Client: The target is the HigA family addiction module antidote protein from Pseudomonadota: MHMHNPAHPGEILKDWLDDLDQTIAGFADRIDVSRTTMSKIINGHSRVTADVDLRLAAALGTTEGYWLRIQTQRDLWEAKQQARPNIQRLALAA

The starting binder is a nanobody, numbered sequentially along its chain: EVQLVESGGGVVQPGGSLRLSCVASRISFGDFVMAWYRQTPGNQRDWLATIFALGITYYADSVKGRFTVSRDNAKNTVYLQMNSLRPEDTALYYCRDMPYDYWGQGTLVTVSS

Predicted starting complex, target first:
């Protein structure tokens, strides 16, 4: 197991649901999200939307935007694992 | 970067109480989801309780009614109040920053007569 790969929002959510003794299907029903959508989010095949973030906040008591912020941190880390072009800072002639 | 420090462990008689603290550094505490776990030698860590950012709490059945998790955002601290302690509660107790899988070093609780 390695720790410099930030967890996907779905991985974190699954970990939490396991601790809370909640099935993916049962929790999806609780927040009125299709079981397929929930499974895709948990497996990293779909993104967390603002709508889903708000549903998670209502059910779990996270602050609004909590999952979107985790997702953004993961997205930036993932992008940095690829070769990045050398982009010069915008400068204006004096 | 992120550091979690548990404290408050010690030796207590059965039926006694202890209050554990977990101080987080260099984290925006207001968004935290914090959890407590415990571990006995040769076993995996067992989840005990989680406190969400808005103060909603959840407990494992083994500790419901005896343990209470709470938070003090001004002090970046999460507490575990443990009452009616039993010898089976003897373990190393950890706090965890759930989203980022950060763990403290643990604080030892021993319940013995």
């Amino acid at each position: 197991m390695h720790m410099h790969n930030p967890a996907h929002p779905g991985e974190i959510l699954k970990d939490w649901l396991d601790d809370l003794d909640q099935t993916i299907a049962g929790f999806a029903d609780r927040i009125d999200v299709s079981r397929t959508t929930m499974s895709k989010i948990i497996n990293g095949h779909s993104r967390v939307t603002a709508d889903v973030d708000l549903r998670l906040a209502a059910a779990l008591g996270t602050t609004e935007g909590y999952w979107l912020r985790i997702q953004t941190q993961r997205d930036l880390w993932e992008a940095k694992q690829q070769a990045r072009p050398n982009i010069q800072r915008l400068a204006l002639a004096a | 970067e992120v550091q979690l420090v548990e404290s408050g462990g010690g030796v207590v008689q059965p039926g006694g109480s202890l209050r554990l603290s977990c101080v987080a550094s260099r984290i925006s505490f207001g968004d935290f989801v914090m959890a407590w776990y415990r571990q006995t030698p040769g076993n995996q860590r067992d989840w005990l309780a989680t406190i969400f950012a808005l103060g909603i709490t959840y407990y494992a059945d083994s500790v419901k009614g005896r343990f209470t998790v709470s938070r003090d955002n001004a002090k970046n601290t999460v507490y575990l109040q443990m009452n009616s302690l039993r010898p089976e509660d003897t373990a190393l107790y950890y706090c965890r920053d759930m989203p980022y899988d950060y763990w403290g070093q643990g604080t030892l609780v021993t319940v013995s007569s």

Consultant: Every structure and change in binding discussed here is a computer prediction, with nothing measured in the lab.

Client: With A53Q+I56T+M98K, is binding to the target tightened or loosened?

Consultant: Tightened, by the look of the prediction, and this variant becomes the current lead. In CDR3, K98 rests against target W16 as the methionine does, but its positive tip adds salt bridges to target D15 and D19. In CDR2, A53 only grazes the target, whereas the longer Q53 reaches target T62, T63 and Y66. Position 56 stays peripheral. The new charge pairing is a plausible cause, though this variant cannot separate the substitutions.

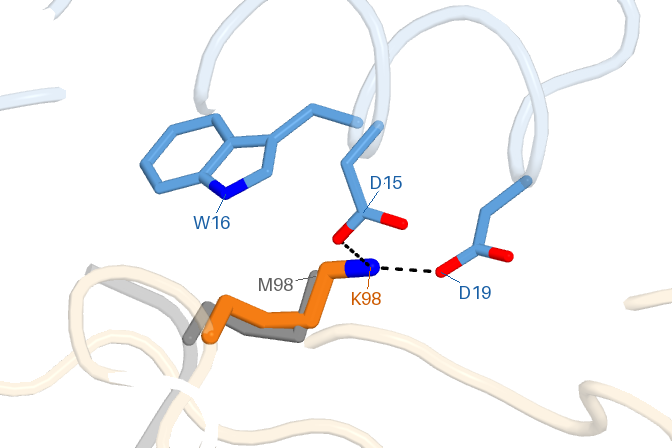
M98K beside target D15, W16 and D19, with the old side chain gray, the new one orange and target residues blue. Only one of the repeated predictions is pictured each time, with dashes for its possible hydrogen bonds; a bond that most other predictions lack is treated as absent in the text.

Client: Would P99L disrupt binding?

Consultant: No, predicted binding looks undisturbed. This CDR3 position trades contact with target W16 for target I70, and the backbone of binder K98 gains a hydrogen bond to W16. Meanwhile, binder L54 loses its hold on target G61 and T62. The gains and losses may cancel, and the current lead keeps P99.

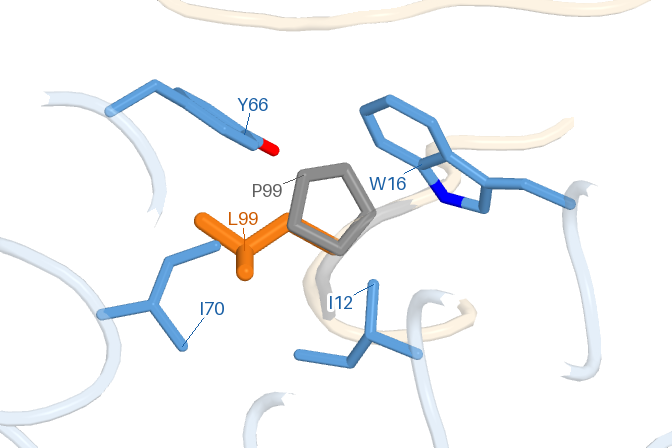
P99L with target I12, W16, Y66 and I70.

Client: Does D31L make this a better binder?

Consultant: No, a worse one in the prediction, so D31 stays. This CDR1 aspartate forms a salt bridge with target R69. Leucine has no charge to offer and finds no lasting contact. Binder F29 newly meets target Q73, but apparently that does not compensate.

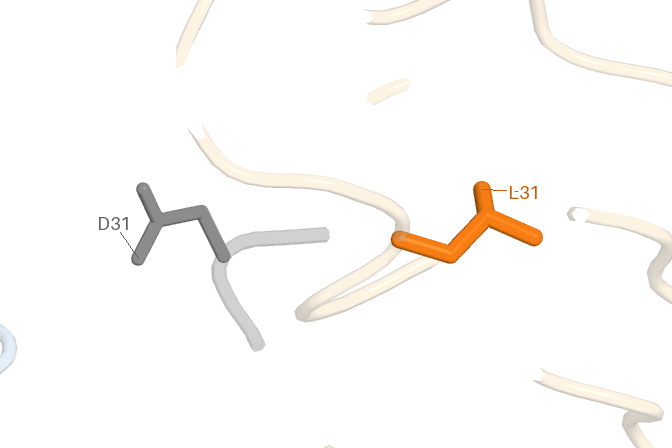
D31L, with the old binder laid onto the new pose and no target residue close enough to draw.

Client: Is the R96N version a better binder than the current lead?

Consultant: No, they are predicted to be on par, and R96 is kept. The CDR3 arginine pairs with target D15, while the shorter, neutral asparagine makes no steady contact. That salt bridge seems dispensable, perhaps because binder K98 also engages D15.

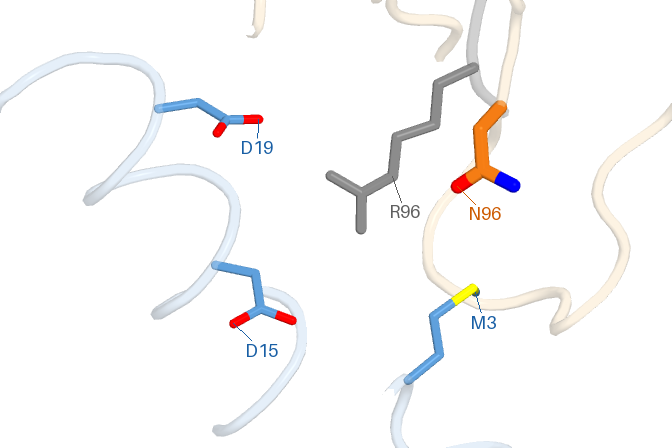
R96N with target M3, D15 and D19.

Client: Does the D31E+L54S+K98L variant lose or gain affinity?

Consultant: It loses a great deal of predicted affinity and is set aside. Binder E31 preserves the salt bridge to target R69. Binder S54 gives up leucine's contact with target T62 but adds a hydrogen bond to the backbone of target G61. Binder L98 still lies against target W16 but cannot pair with D15 or D19, and framework Y37 stops packing against D19. I suspect the missing lysine charge, although the blame may be shared.

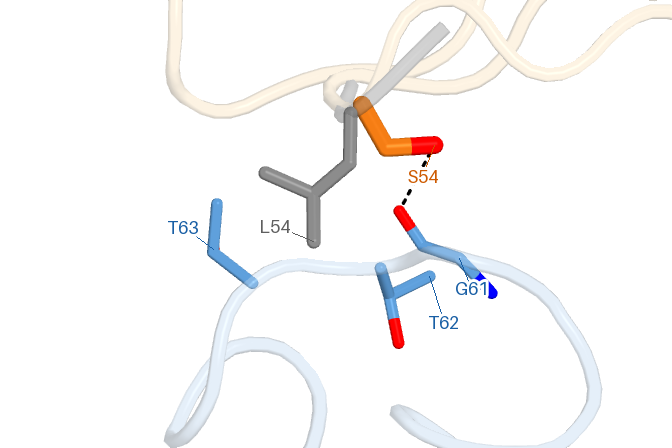
L54S with target G61, T62 and T63.

Client: How do you rate F52V as a modification to binding?

Consultant: Beneficial, the prediction says, and it joins the current lead. The CDR2 phenylalanine touches target W16, L60 and T62; valine keeps W16 and meets G61. Binder Y58 gains a hydrogen bond to the backbone of target L60, while binder L54 lets go of G61 and T62. Removing the bulky ring may let CDR2 settle differently against the target.

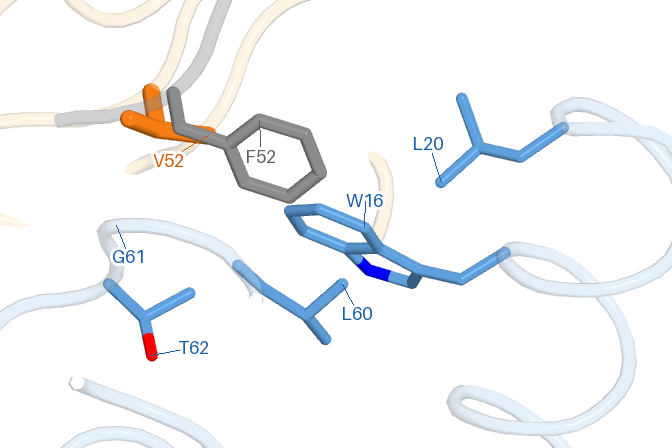
F52V with target W16, L20, L60, G61 and T62.

Client: With S28N, does binding tighten or loosen?

Consultant: Seemingly neither, as modelled. Neither serine nor asparagine at this CDR1 position has a stable contact with the target, so the polar swap has little to act on. S28 remains.

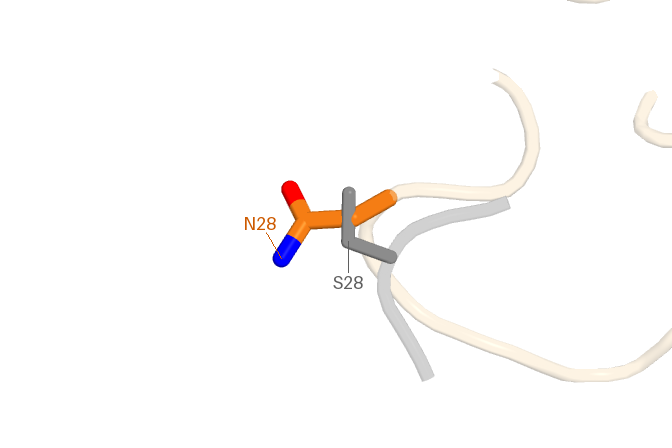
S28N, with no target residue close enough to draw.

Client: Would D101E disrupt binding?

Consultant: No, computed binding is about the same, and D101 stays. The CDR3 aspartate makes no regular contact. The longer glutamate brings its negative charge near target D15, which should be unfavorable, while binder Y100 picks up target M3. These effects may be small or may offset each other.

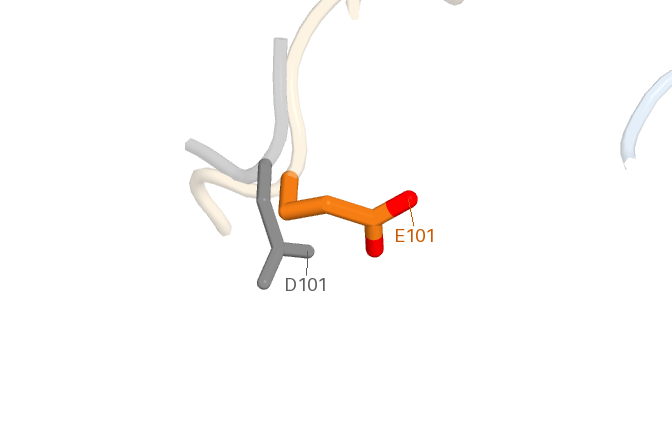
D101E, with no target residue close enough to draw.

Client: Does P99L make a better binder now that V52 is in place?

Consultant: Yes, it is predicted to, and L99 is carried forward. Here the proline touches target Y66 and I70. Leucine keeps only I70, a suitable hydrophobic partner, and binder V52 gains target T62. The contacts do not fully explain the gain, but a substitution that is neutral in one background can evidently look useful in another.

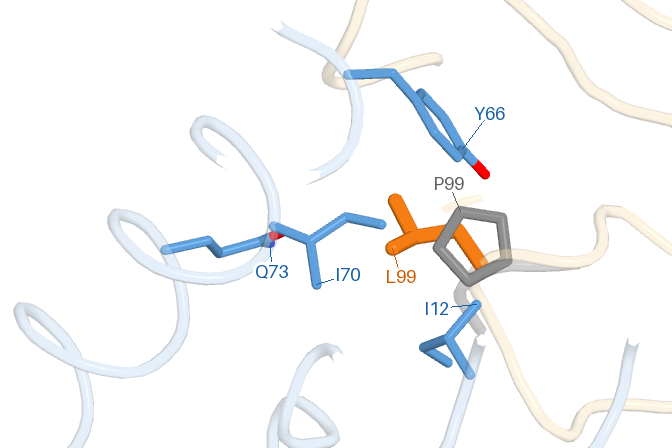
P99L with target I12, Y66, I70 and Q73.

Client: Is the R96K version better than the current lead?

Consultant: No, they come out level in the prediction, so arginine stays. Lysine keeps the positive charge but does not sustain the salt bridge to target D15. As with asparagine, losing that pairing seems to cost little.

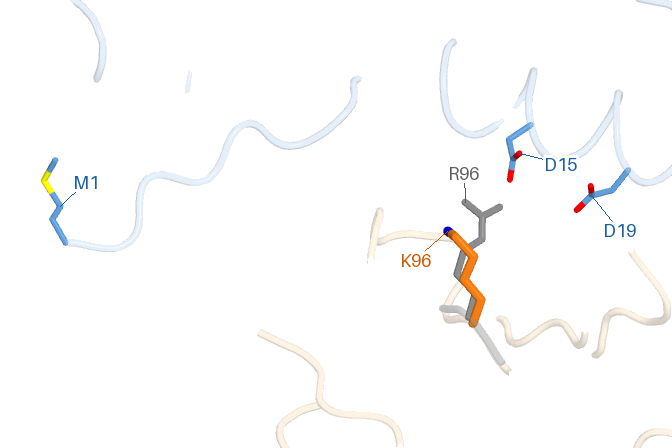
R96K with target M1, D15 and D19.

Client: Does the D31H variant lose or gain affinity?

Consultant: It is predicted to lose affinity and is not kept. Binder D31 makes a hydrogen bond to target T63 as well as its salt bridge to R69. Histidine makes neither and only brushes target Y66. Together with the leucine result, this suggests that the site wants a negative charge.

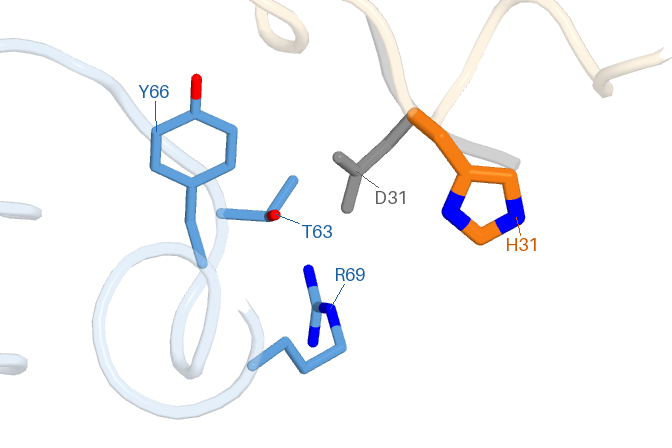
D31H with target T63, Y66 and R69.

Client: How do you rate K98M?

Consultant: Very harmful, going by the prediction, so K98 stays. Methionine still lies against target W16, and its backbone gains a hydrogen bond to target Y66, but the salt bridges to D15 and D19 vanish. Binder V52 also loses target T62. New contacts from binder L99, Y100 and D101 do not rescue it. This reversal isolates part of the first variant and supports the inference that lysine's charge matters greatly beside this acidic helix.

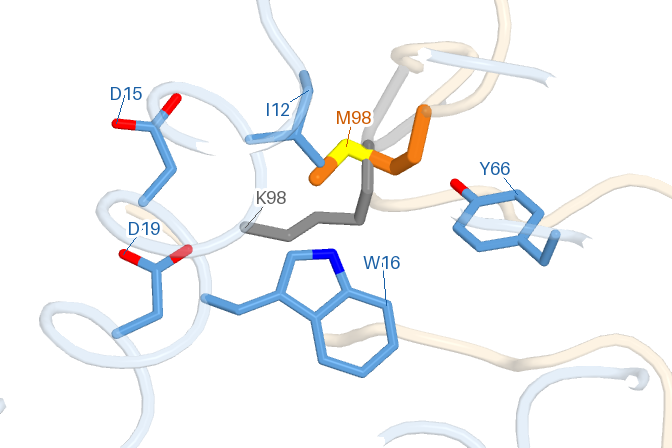
K98M with target I12, D15, W16, D19 and Y66.

Client: With V33L, is binding tightened or loosened?

Consultant: Much loosened, by the look of the model, and V33 is retained. The CDR1 valine nestles against both target W16 and Y66. Leucine keeps only W16, and binder K98 loses its own contact with that ring. Fresh contacts elsewhere, including binder D31 with Y66, are not enough. The larger side chain probably upsets a close fit around these aromatic residues.

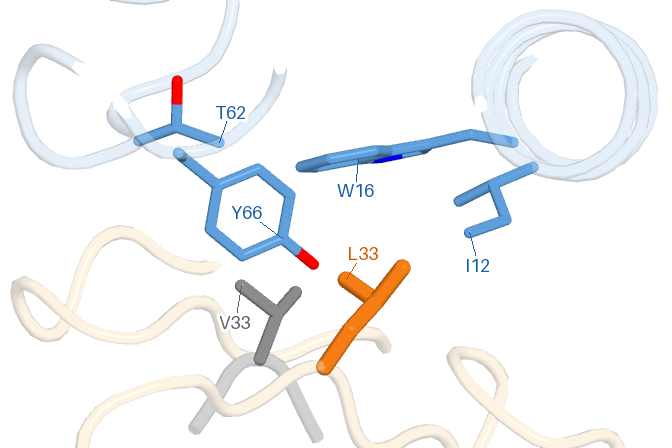
V33L with target I12, W16, T62 and Y66.

Client: Would V52G disrupt binding?

Consultant: No, it looks undisturbed in the prediction, and the current lead keeps valine. Glycine gives up the contacts with target W16, G61 and T62, but binder T50 now meets W16 and binder Y58 leans on target L60. Neighbors seem able to fill in, so the earlier benefit of valine may owe more to removing phenylalanine than to valine's own contacts.

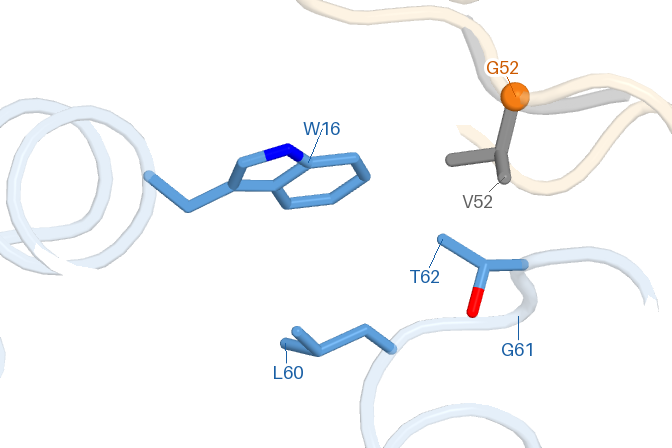
V52G with target W16, L60, G61 and T62.

Client: Does D31N+Y58R+R96G make this a better binder?

Consultant: No, a far worse one as computed, and it is dropped. The variant has no reliable predicted placement on the target, so its contacts cannot be read. It removes the binder charges that pair with target R69 and D15, along with the CDR2 tyrosine that covers target L20 and hydrogen-bonds to the backbone of L60. No single substitution can be blamed.

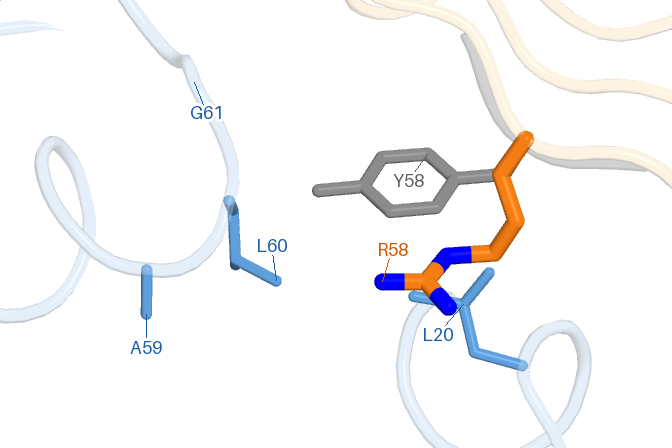
Y58R, with the variant laid onto the earlier design's pose, beside target L20, A59, L60 and G61.

Client: Is the F32A version a better binder than the current lead?

Consultant: Yes, it is the better binder in the prediction and takes over as the current lead. Neither side chain at this CDR1 position steadily touches the target. Elsewhere, binder Q53 gains a hydrogen bond to the backbone of target T63, binder Y58 meets target L60, and binder L99 reaches target M3. The effect is presumably indirect, with the smaller residue letting the binding loops adjust.

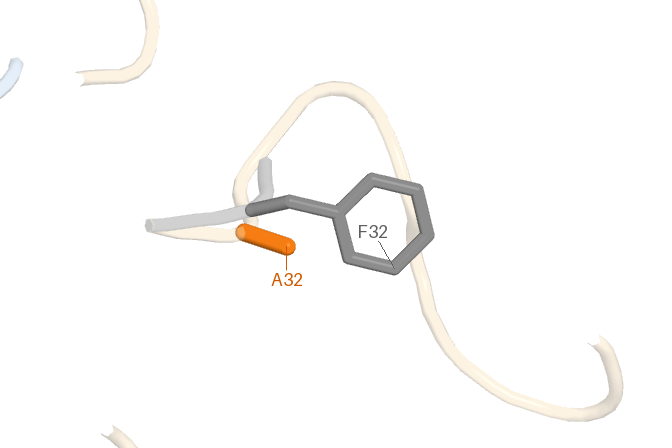
F32A, with no target residue close enough to draw.

Client: Does the R96H variant lose or gain affinity?

Consultant: Predicted affinity falls sharply, so R96 stays. Histidine only skims target D15, where arginine forms a salt bridge. Asparagine and lysine lose that bridge without penalty in earlier backgrounds, so the contacts alone do not explain this drop.

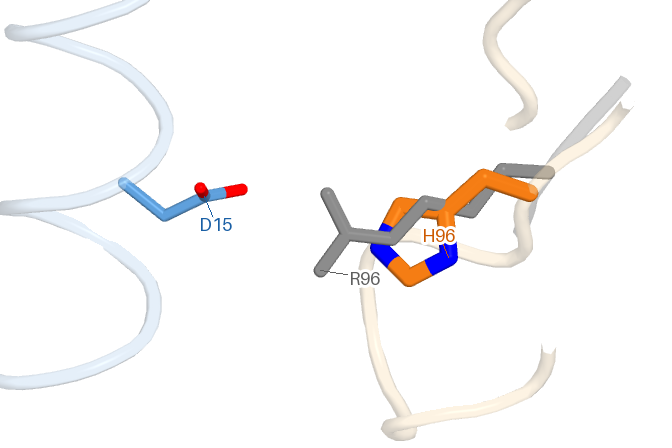
R96H with target D15.

Client: How do you rate R96E?

Consultant: Most likely very harmful, according to the prediction, and it is not adopted. Glutamate puts a negative charge next to target D15, and binder Y100 loses contact with target M1. Repulsion plausibly contributes, though it cannot account for the similar drop with histidine.

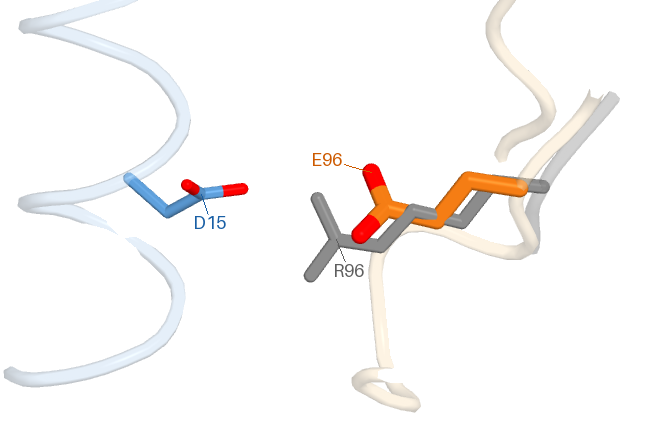
R96E with target D15.

Client: With D31H in the lead that now carries A32, is binding tightened or loosened?

Consultant: Loosened again, as modelled, so D31 remains. Histidine lies at the fringe of target Y66 and R69, without aspartate's salt bridge to R69 or hydrogen bond to T63. Binder V52 also loses target T62, and binder L99 loses target M3. The preference for aspartate appears to hold across backgrounds.

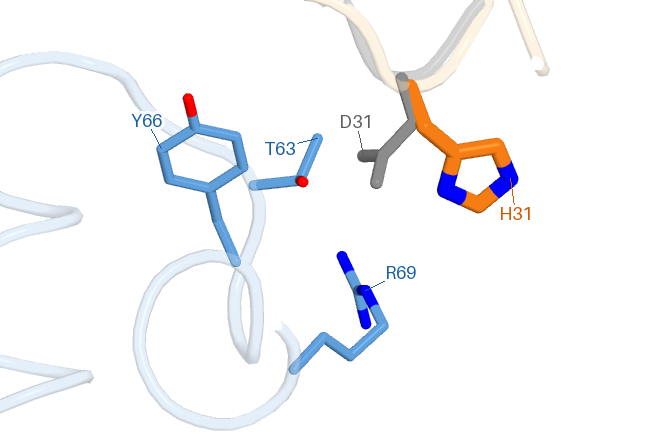
D31H with target T63, Y66 and R69.

Client: Which design is best overall?

Consultant: The one carrying F32A+F52V+A53Q+I56T+M98K+P99L. It is predicted to bind far better than the starting nanobody, with a confidently modelled interface. Its sequence is: EVQLVESGGGVVQPGGSLRLSCVASRISFGDAVMAWYRQTPGNQRDWLATIVQLGTTYYADSVKGRFTVSRDNAKNTVYLQMNSLRPEDTALYYCRDKLYDYWGQGTLVTVSS

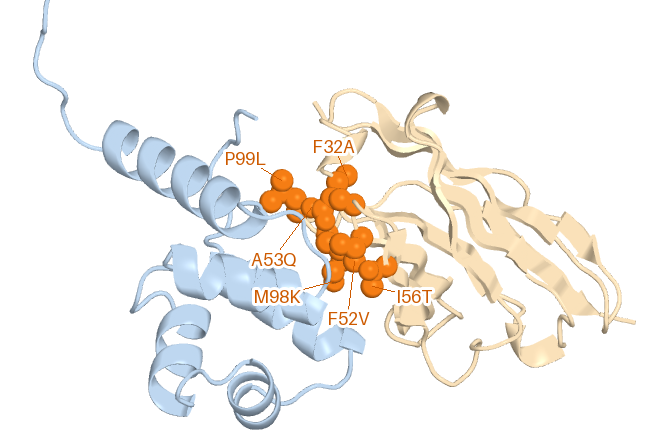
The final complex, with the target pale blue, the binder pale orange and side chains that differ from the start as orange spheres.

Client: What does this target want from a binder?

Consultant: The predictions favor a close hydrophobic fit around target W16 and Y66, flanked by complementary charges. On the binder, that means a compact valine at 33, a lysine at 98 to lie along W16 and pair with target D15 and D19, and an aspartate at 31 for target R69 and T63.

They also favor less bulk at binder positions 32 and 52 and, with V52 present, leucine at 99, which meets target I70 and the N-terminal methionines. Binder Y37, W47 and Y58 cover the patch around target D19, L20 and L60, and binder Q53 hydrogen-bonds to the target's T63 backbone, though none is varied alone.

The changes to avoid, by these predictions, are removing the charge at binder 31 or 98, enlarging V33 to leucine, and putting histidine or glutamate at 96, where arginine is the safest choice.